Residue changes in a minibinder for an S4 domain protein

The target is an RNA-binding S4 domain-containing protein from Candidatus Woesearchaeota.

Target sequence: MTQDTSTEYIELNAFLRINGAAGTGGKVKILIKSGCVKVNGETETRNKKKLHAGDIVEYLGKEHAVKEEFIR

Starting binder sequence: PHSVISDRIERRALRAGRIAARAQEHRGQPRVRGPIRRFKRAFERVLNAISRADRAGEMTDRAERRILRLIRRAEREARVVIRALQ

Predicted structure:
Amino acid sequence: MTQDTSTEYIELNAFLRINGAAGTGGKVKILIKSGCVKVNGETETRNKKKLHAGDIVEYLGKEHAVKEEFIR
Amino acid sequence: PHSVISDRIERRALRAGRIAARAQEHRGQPRVRGPIRRFKRAFERVLNAISRADRAGEMTDRAERRILRLIRRAEREARVVIRALQ
């Protein structure tokens, strides 16, 4: 049982690499910089935005929930 | 050296915008799925090209900002259409 999962995080750029923005970190960096990514309904342009379990990332009209297995 | 590369990438971004506009013309119809798929491919190509040009030092900050603005506008139009499909 993990007791600190609520304080653990994955950075937005890392999350997008895993969840199908796919390819290189350079493409993900540009995607975020472009303003095409939302976190919990708000445009996010910081590559290293901290995401916690339950956060919702949206790009290209599709929502992706941040799950605990992505955080470790 | 960066004017030729950034001009080509800009043209691809403008094409992505035209595809998004085409998708909006078919909004709410099943035929819109083709234009949306084409937009997603065009969008990915632009991001890849910007990333390569940045790494190669072939993209000025001014050109990048212009291209990103074009692609953001195109994505916003496409996103509205995608959401309406449910």
């Amino acid at each position: 049982m993990t007791q600190d999962t609520s304080t653990e995080y994955i950075e937005l750029n890392a999350f997008l690499r895993i969840n199908g923005a796919a390819g290189t970190g350079g493409k993900v960096k540009i995607l975020i910089k472009s303003g095409c990514v939302k976190v919990n309904g708000e445009t996010e342009t910081r590559n290293k935005k901290k995401l916690h379990a339950g956060d919702i990332v949206e790009y290209l009209g599709k929502e992706h929930a941040v799950k605990e297995e992505f955080i470790r | 050296p960066h004017s030729v590369i950034s001009d080509r990438i800009e043209r691809r971004a403008l094409r992505a915008g035209r595809i998004a506009a085409r998708a909006q013309e078919h909004r709410g119809q099943p035929r819109v799925r083709g234009p949306i798929r084409r937009f997603k491919r065009a969008f990915e190509r632009v991001l890849n090209a910007i990333s390569r040009a940045d790494r190669a030092g072939e993209m000025t900050d001014r050109a990048e900002r212009r291209i990103l603005r074009l692609i953001r506008r195109a994505e916003r139009e496409a996103r509205v259409v995608i959401r309406a499909l449910q």

Structures and rankings alike are computed, not measured, and the predicted effects on binding may be mistaken.

1. The variant R72Y, made on the starting design as template, ranked far lower. R72 sits on the binder's helix 3, where it packed against G35 and C36 in a target loop. Y72 still packed on G35 but lost C36. Elsewhere, the side chain of the binder's E75 gained a hydrogen bond to the backbone of the target's L60, which did not rescue the ranking. A likely reason is that the long, flexible arginine follows this small-residue loop better than a rigid ring does. The template was unchanged.

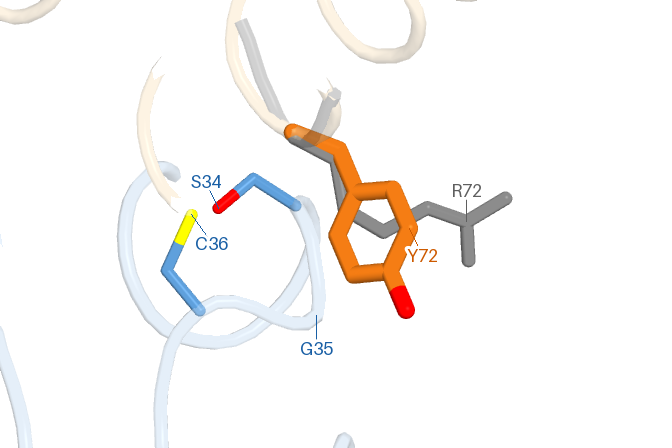
Close-up of R72Y with the target's S34, G35 and C36; the old side chain is gray, the new one orange and the target's residues blue. The close-ups each come from a single predicted structure, whose polar contacts are dashed; the text goes by what most predictions agree on, which may be fewer bonds.

2. H26F + K40I ranked about level with the template. H26, on the binder's helix 1, had no lasting contact with the target, and neither did F26. K40, on helix 2, only grazed the target's L60, and I40 lost even that. The binder's E75 again gained a hydrogen bond from its side chain to the backbone of L60. Since neither original residue did much at the interface, it is reasonable that replacing both made little difference. The starting design remained the template.

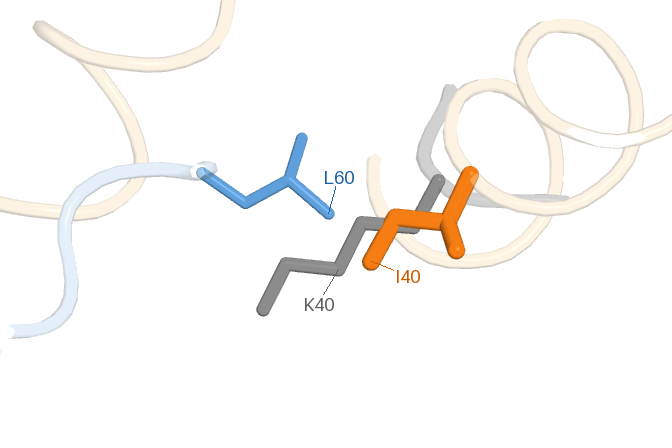
Close-up of K40I with the target's L60.

3. F39R + E44D was inferior to the template by the score. Both positions are on the binder's helix 2. F39 had touched the target's L60 lightly, and R39 found no stable partner. E44 had formed a salt bridge with the target's K27; D44, with a side chain one carbon shorter, lost it and made only slight contact with L60. The binder was also placed differently on the target, so a residue-by-residue comparison has limited value. The added positive charge of R39 may have been unwelcome near a lysine-rich surface, but the pair does not show which replacement mattered. The template was kept.

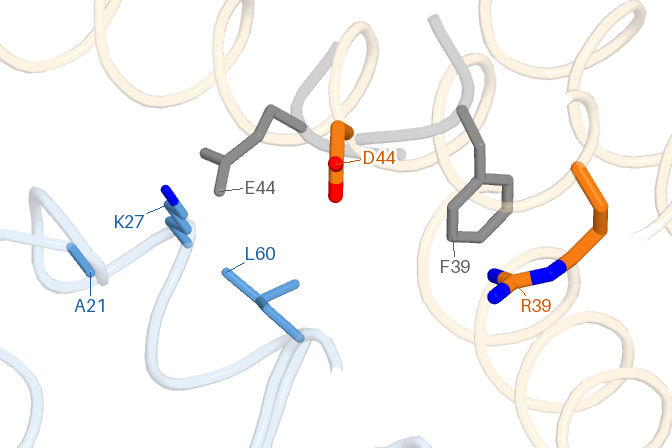
Close-up of F39R and E44D with the target's A21, K27 and L60.

4. L68E was predicted to bind far more weakly than the template. L68 lies on the binder's helix 3 and packed against the target's K33 and S34. The glutamate might have been expected to pair with K33, yet the variant gave no reliable placement, so its new contacts cannot be read. The probable cost is the loss of a greasy side chain where the binder had been packing, which the chance of a charge pair did not repay. The template did not change.

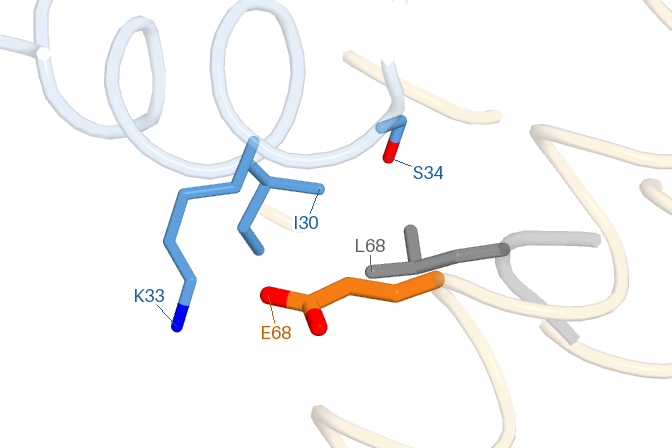
Close-up of L68E with the target's I30, K33 and S34.

5. E44A + S51G fell far below the template in rank. On the binder's helix 2, E44 held its salt bridge with the target's K27, while S51 lightly touched G26, K27 and I30. Alanine has no charge to offer K27, and glycine has no side chain beyond a hydrogen. The predicted complex was too uncertain to show what replaced the old contacts. Glycine tends to make helices more flexible, which may have hurt here, but the two replacements came together and their effects cannot be separated. The starting design stayed as template.

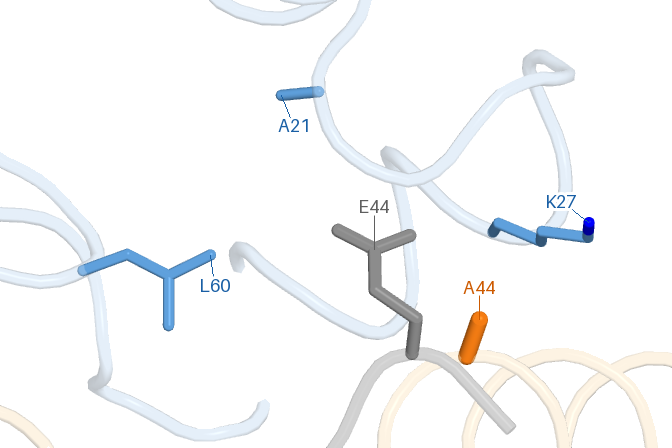
Close-up of E44A with the target's A21, K27 and L60.

6. With I71M + R79L, the ranking was nearly the same as the template's. Both residues are on the binder's helix 3. I71 had brushed the target's S34 and C36, and M71 kept only a light touch on C36. R79 had packed on G61 while its positive charge lay close to that of the target's K38. L79 packed on L60 instead. Leucine removed a like-charge approach and gave up the G61 contact, so gain and loss may have roughly balanced. The pair was not carried forward.

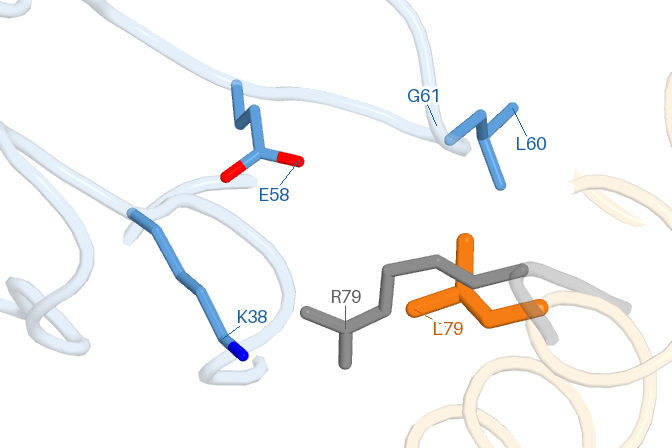
Close-up of R79L with the target's K38, E58, L60 and G61.

7. L47F + R83E ranked far lower than the template. L47, on the binder's helix 2, packed against the target's K27, I30 and L31. R83, on helix 3, formed a salt bridge with the target's E58, although K38 was also nearby. No trustworthy arrangement emerged for the variant, so the fate of these contacts is unknown. Reversing the charge at 83 would set one acid against another at E58, a plausible reason for the drop, but the larger ring at 47 may have contributed too. The template was retained.

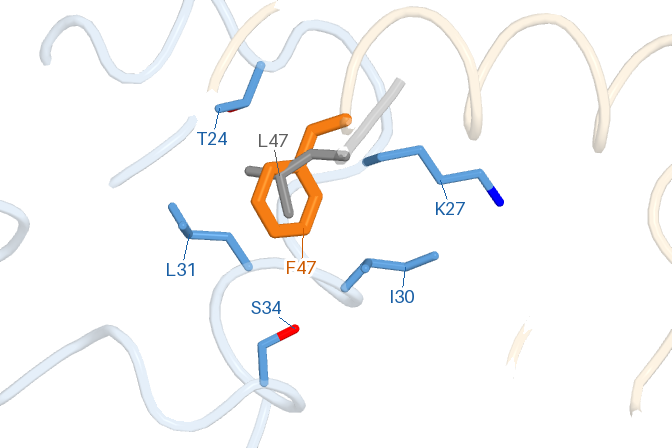
Close-up of L47F with the target's T24, K27, I30, L31 and S34.

8. F39M, a single replacement on the binder's helix 2, was far inferior to the template by the score. F39 made only slight contact with the target's L60. Methionine is also hydrophobic, but it is flexible and lacks the aromatic ring. The prediction did not yield a dependable position for the variant. So small an original contact does not explain so large a fall, and the reason remains open. The starting design was still the template.

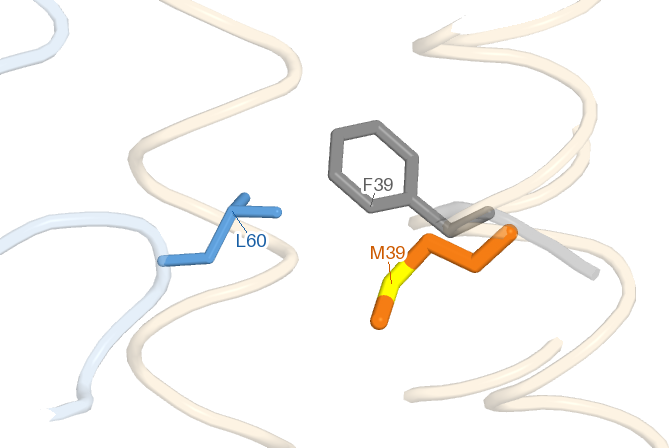
Close-up of F39M with the target's L60.

9. L47T was predicted to bind much more weakly than the template. This variant tested position 47 alone, on the binder's helix 2, where leucine packed against the target's K27, I30 and L31. Threonine is smaller and carries a polar hydroxyl. The modelled complex was again too uncertain for its contacts to be interpreted. The simplest inference is that threonine offers too little greasy surface to a patch that includes I30 and L31. The template was left alone.

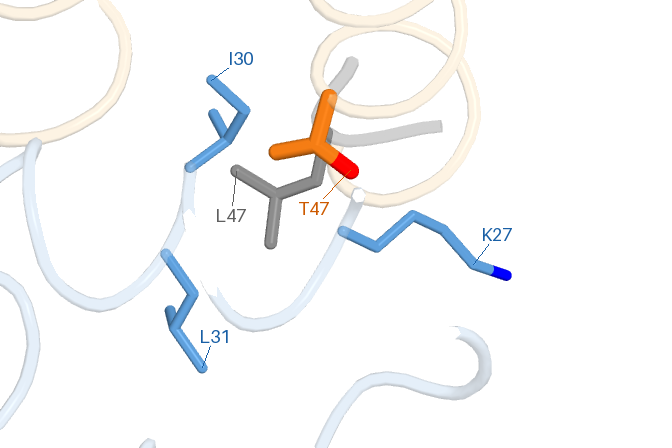
Close-up of L47T with the target's K27, I30 and L31.

10. L68F ranked higher than the template and replaced it. On the binder's helix 3, F68 packed against the same target residues as the leucine had, K33 and S34. Around it, the binder's D54 gained a salt bridge with the target's K29, and I71 packed more firmly on S34. R83 moved out of K38's range, though K40 now lay near K62, another pairing of like charges. F43 lost its packing on C36 and L60. The broader aromatic surface probably suits this spot, where it can lie against both the lysine's long side chain and the small serine. Later variants were built on this design.

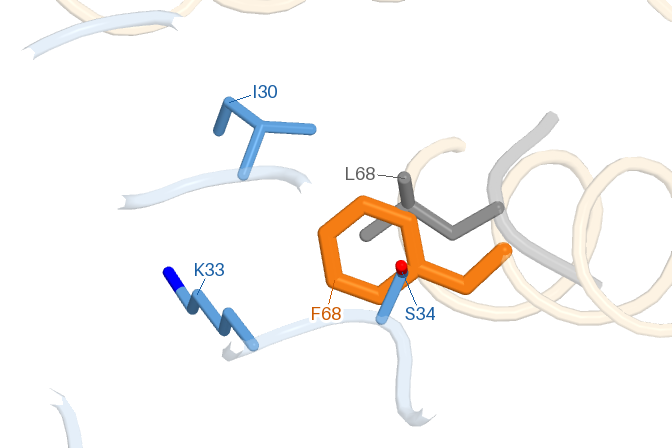
Close-up of L68F with the target's I30, K33 and S34.

11. R72H ranked lower than the new template. In that template, the side chain of R72 on the binder's helix 3 made a hydrogen bond to the backbone of the target's S34 and packed on S34 and G35. H72 bonded to the backbone of G35 instead and packed only there. The binder's F68 gained contact with I30, but L47 lost L31, E64 lost its salt bridge with K33, and I82 lost K62. R83 also came back close to K38. Histidine is shorter than arginine, so reduced reach is a fair explanation. The L68F design remained the template.

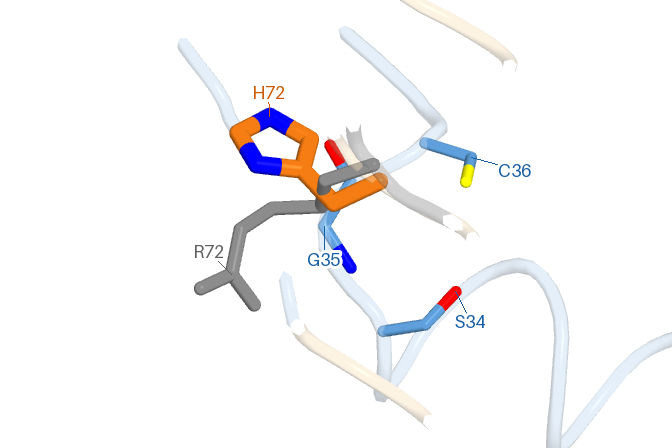
Close-up of R72H with the target's S34, G35 and C36.

12. I71V + R79Y was inferior by the score. Both positions are on the binder's helix 3. V71 still packed on the target's S34. Y79 gave up arginine's uneasy closeness to K38, hydrogen-bonded with E58, and packed on E58, L60 and G61. The binder's E75 also gained packing on L60. Judged by these local contacts, the variant should have done well. Farther off, however, L47 lost L31 and E64 lost its salt bridge with K33. Those losses may have outweighed the gains, but the contacts do not settle it. The template was not replaced.

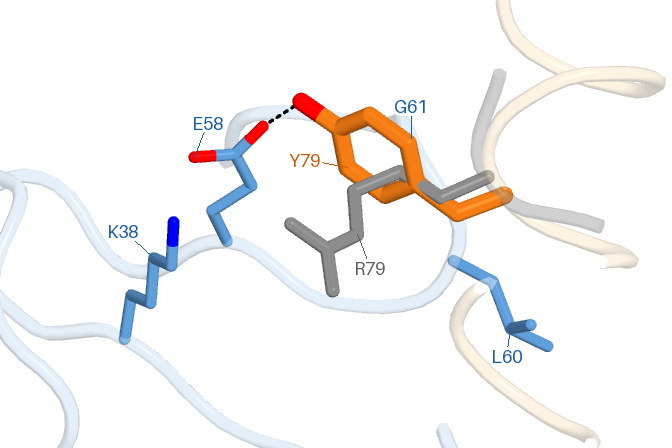
Close-up of R79Y with the target's K38, E58, L60 and G61.

13. F68Y + I82R ranked far below the template. On the binder's helix 3, F68 packed against the target's K33 and S34, and I82 against L60 and K62. Tyrosine keeps the ring but adds a polar hydroxyl; arginine exchanges a compact greasy side chain for a long charged one. The predicted placement was not secure enough to trace new contacts. Positive charge at 82 would face the target's K62, a likely source of repulsion, though the hydroxyl at 68 cannot be cleared of blame. The template stood.

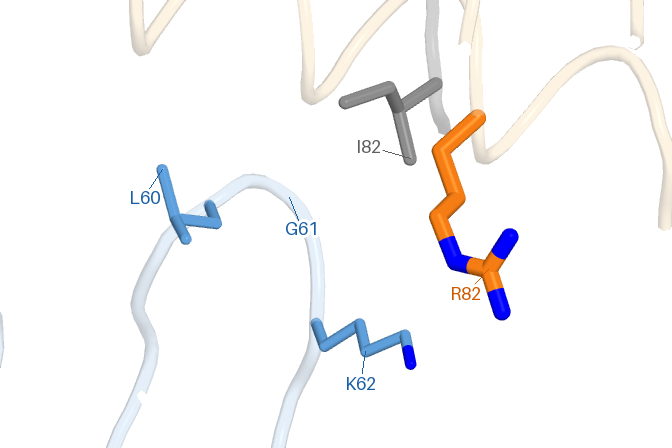
Close-up of I82R with the target's L60, G61 and K62.

14. R72L + I82F was predicted to bind far more weakly than the template. L72, on the binder's helix 3, packed on the target's C36 but lost arginine's packing on S34 and G35 and its side-chain hydrogen bond to the backbone of S34. F82, on the same helix, kept L60 and lost K62. The binder's F68 reached I30, and K40 moved away from K62, but I71 no longer packed on S34. Leucine cannot make the lost hydrogen bond, which may explain part of the fall; the share due to F82 is unknown. The template was unchanged.

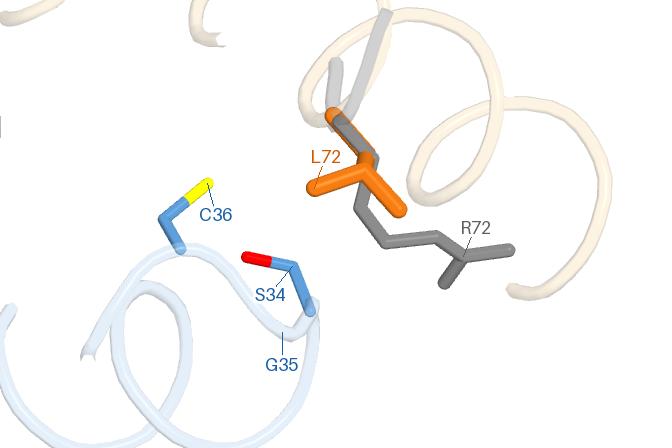
Close-up of R72L with the target's S34, G35 and C36.

15. E64F + I82M ranked far lower than the template. E64, on the binder's helix 3, had a salt bridge with the target's K33; F64 merely grazed I30. M82 packed on L60 and G61 but lost K62. The binder's F43 gained packing on C36 and L60, while E75 lost its hydrogen bond to the backbone of L60 and R83 lost its packing on G61. Removing an acid beside a lysine is one plausible cost, but the pair leaves the two positions entangled. The L68F design was kept.

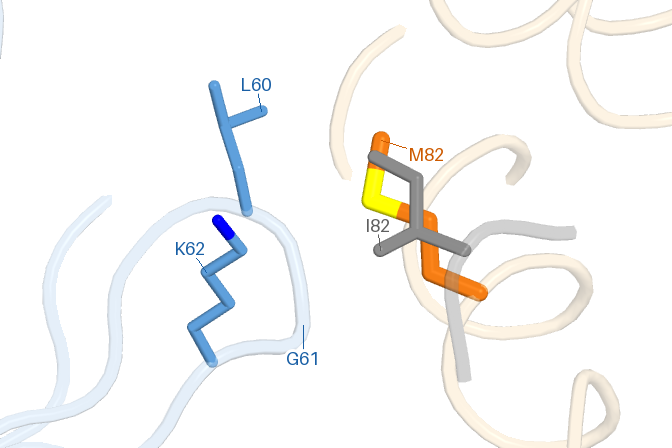
Close-up of I82M with the target's L60, G61 and K62.

16. F43L + E64K was far inferior to the template by the score. F43, on the binder's helix 2, packed on the target's L31, whereas L43 had no lasting contact. On helix 3, K64 lost the salt bridge that E64 had made with K33 and found no partner. K40 and R79 of the binder gained packing on L60. Against that, N48 lost a hydrogen bond with K27, D54 its salt bridge with K29, and I71 its packing on S34. Putting a lysine near K33 probably added repulsion, though the smaller side chain at 43 may also have mattered. The template was retained.

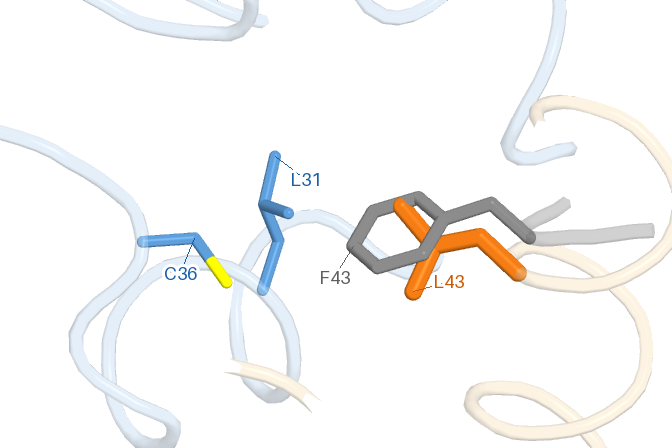
Close-up of F43L with the target's L31 and C36.

17. P35I + I50T was superior to the template by the score and took its place, with L68F still present. Both positions are on the binder's helix 2. Neither P35 nor I35 had a lasting contact with the target, while T50 packed on I30 as I50 had. The binder's F68 gained contact with I30, R79 packed on L60, and K40 moved away from K62. In exchange, N48 lost its hydrogen bond with K27 and E64 its salt bridge with K33. F68's wider greasy contact may have helped, but the changes are mixed and do not show which replacement deserves the credit.

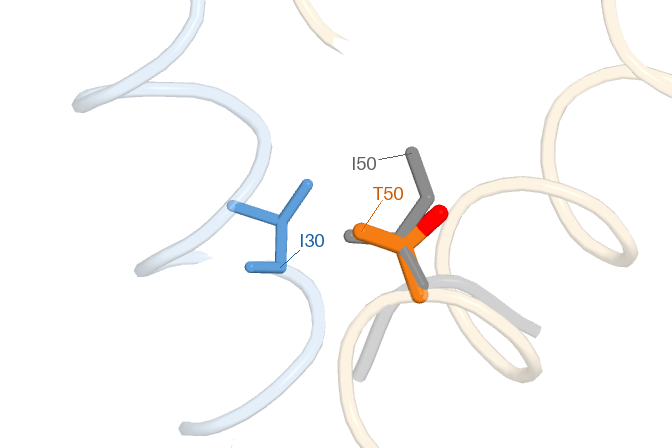
Close-up of I50T with the target's I30.

18. L47F + R83H ranked far lower than the updated template. F47, on the binder's helix 2, packed on the target's K27, I30 and L31, just as leucine had. On helix 3, H83 lost the salt bridge with E58 and only skimmed G61. R72 gained packing on S34 and R79 on G61, while F43 lost L31 and F68 lost I30. Histidine is shorter and usually uncharged near neutral pH, so it is a poor substitute for arginine opposite E58. That is a likely contributor, although F47 may have disturbed its surroundings. The template did not change.

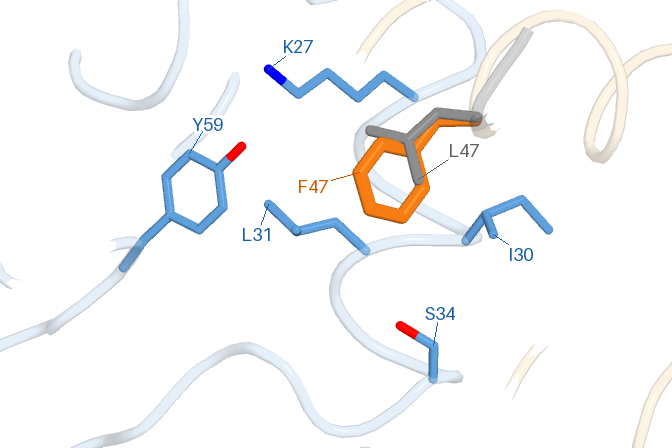
Close-up of L47F with the target's K27, I30, L31, S34 and Y59.

19. E44Y + R79K came out about even with the template. On the binder's helix 2, Y44 gave up the packing and salt bridge with the target's K27. Its side chain instead made a hydrogen bond to the backbone of A21, and it packed on A21 and A22. On helix 3, K79 behaved much like R79, packing on L60 with its positive charge near K38. Tyrosine's new contacts may have compensated for the lost charge pair. The pair was not adopted.

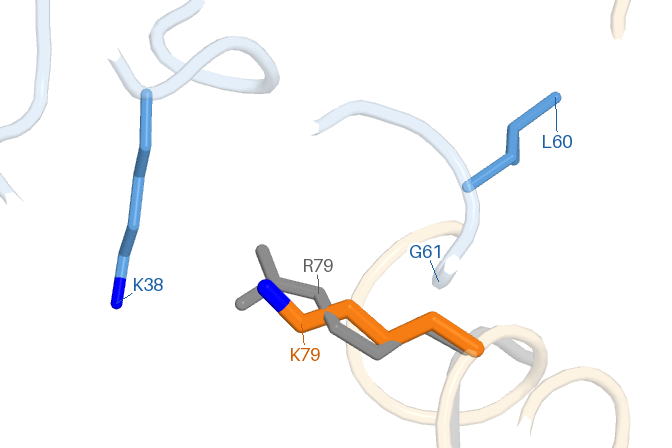
Close-up of R79K with the target's K38, L60 and G61.

The best design overall was therefore the template set by P35I + I50T, which also carries L68F. It ranked far higher than the starting design, and its interface was modelled with confidence.

Final binder sequence: PHSVISDRIERRALRAGRIAARAQEHRGQPRVRGIIRRFKRAFERVLNATSRADRAGEMTDRAERRIFRLIRRAEREARVVIRALQ

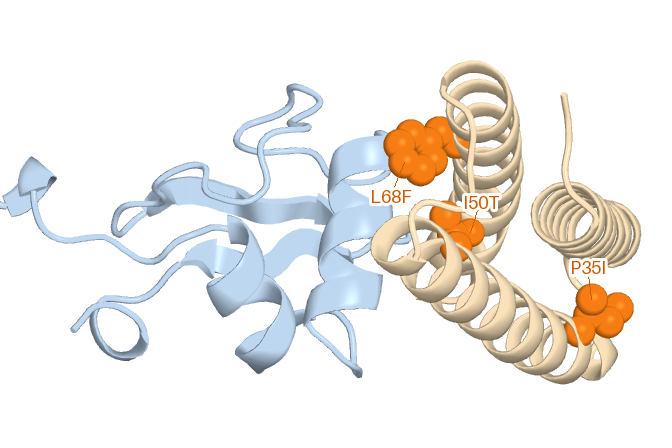
The whole final complex, with the target pale blue, the binder pale orange, and the side chains that differ from the start shown as orange spheres.

What this target wants from a binder

The predictions favor a greasy core built from two binder helices. On helix 2, L47 covers the target's K27, I30 and L31. Threonine there did badly on its own, and phenylalanine failed in both pairs that included it. On helix 3, position 68 favors phenylalanine, which meets I30, K33 and S34 in the final design. Leucine was serviceable and glutamate poor; tyrosine is doubtful, having been tried only alongside I82R. I82 packs on L60, and arginine, phenylalanine and methionine all came with large drops, though always in pairs.

Around this core, the predictions favor particular polar side chains. R72 is the clearest case: its side chain hydrogen-bonds to the backbone of S34 and it packs on G35, while tyrosine and histidine each lowered the ranking alone. R83 pairs with the target's E58, and both of its replacements accompanied large falls, again in pairs. Acids suit the target's many lysines, as with E44 at K27 and D54 at K29, but not every charge pair is essential. Y44 held level in its pair, and the final design does without the E64 salt bridge to K33.

Some positions look forgiving. At 79, leucine and lysine each appeared in a pair that held level, although tyrosine was in one that fell. Position 40 has little to lose, and T50 serves well against I30. F39 deserves caution: replacing it with methionine was costly for reasons its slight contact does not reveal.

The main things to avoid are extra positive charge near the target's K33 or K62, a polar or charged side chain in place of the greasy ones at 47 and 68, and a shorter or uncharged replacement for R72.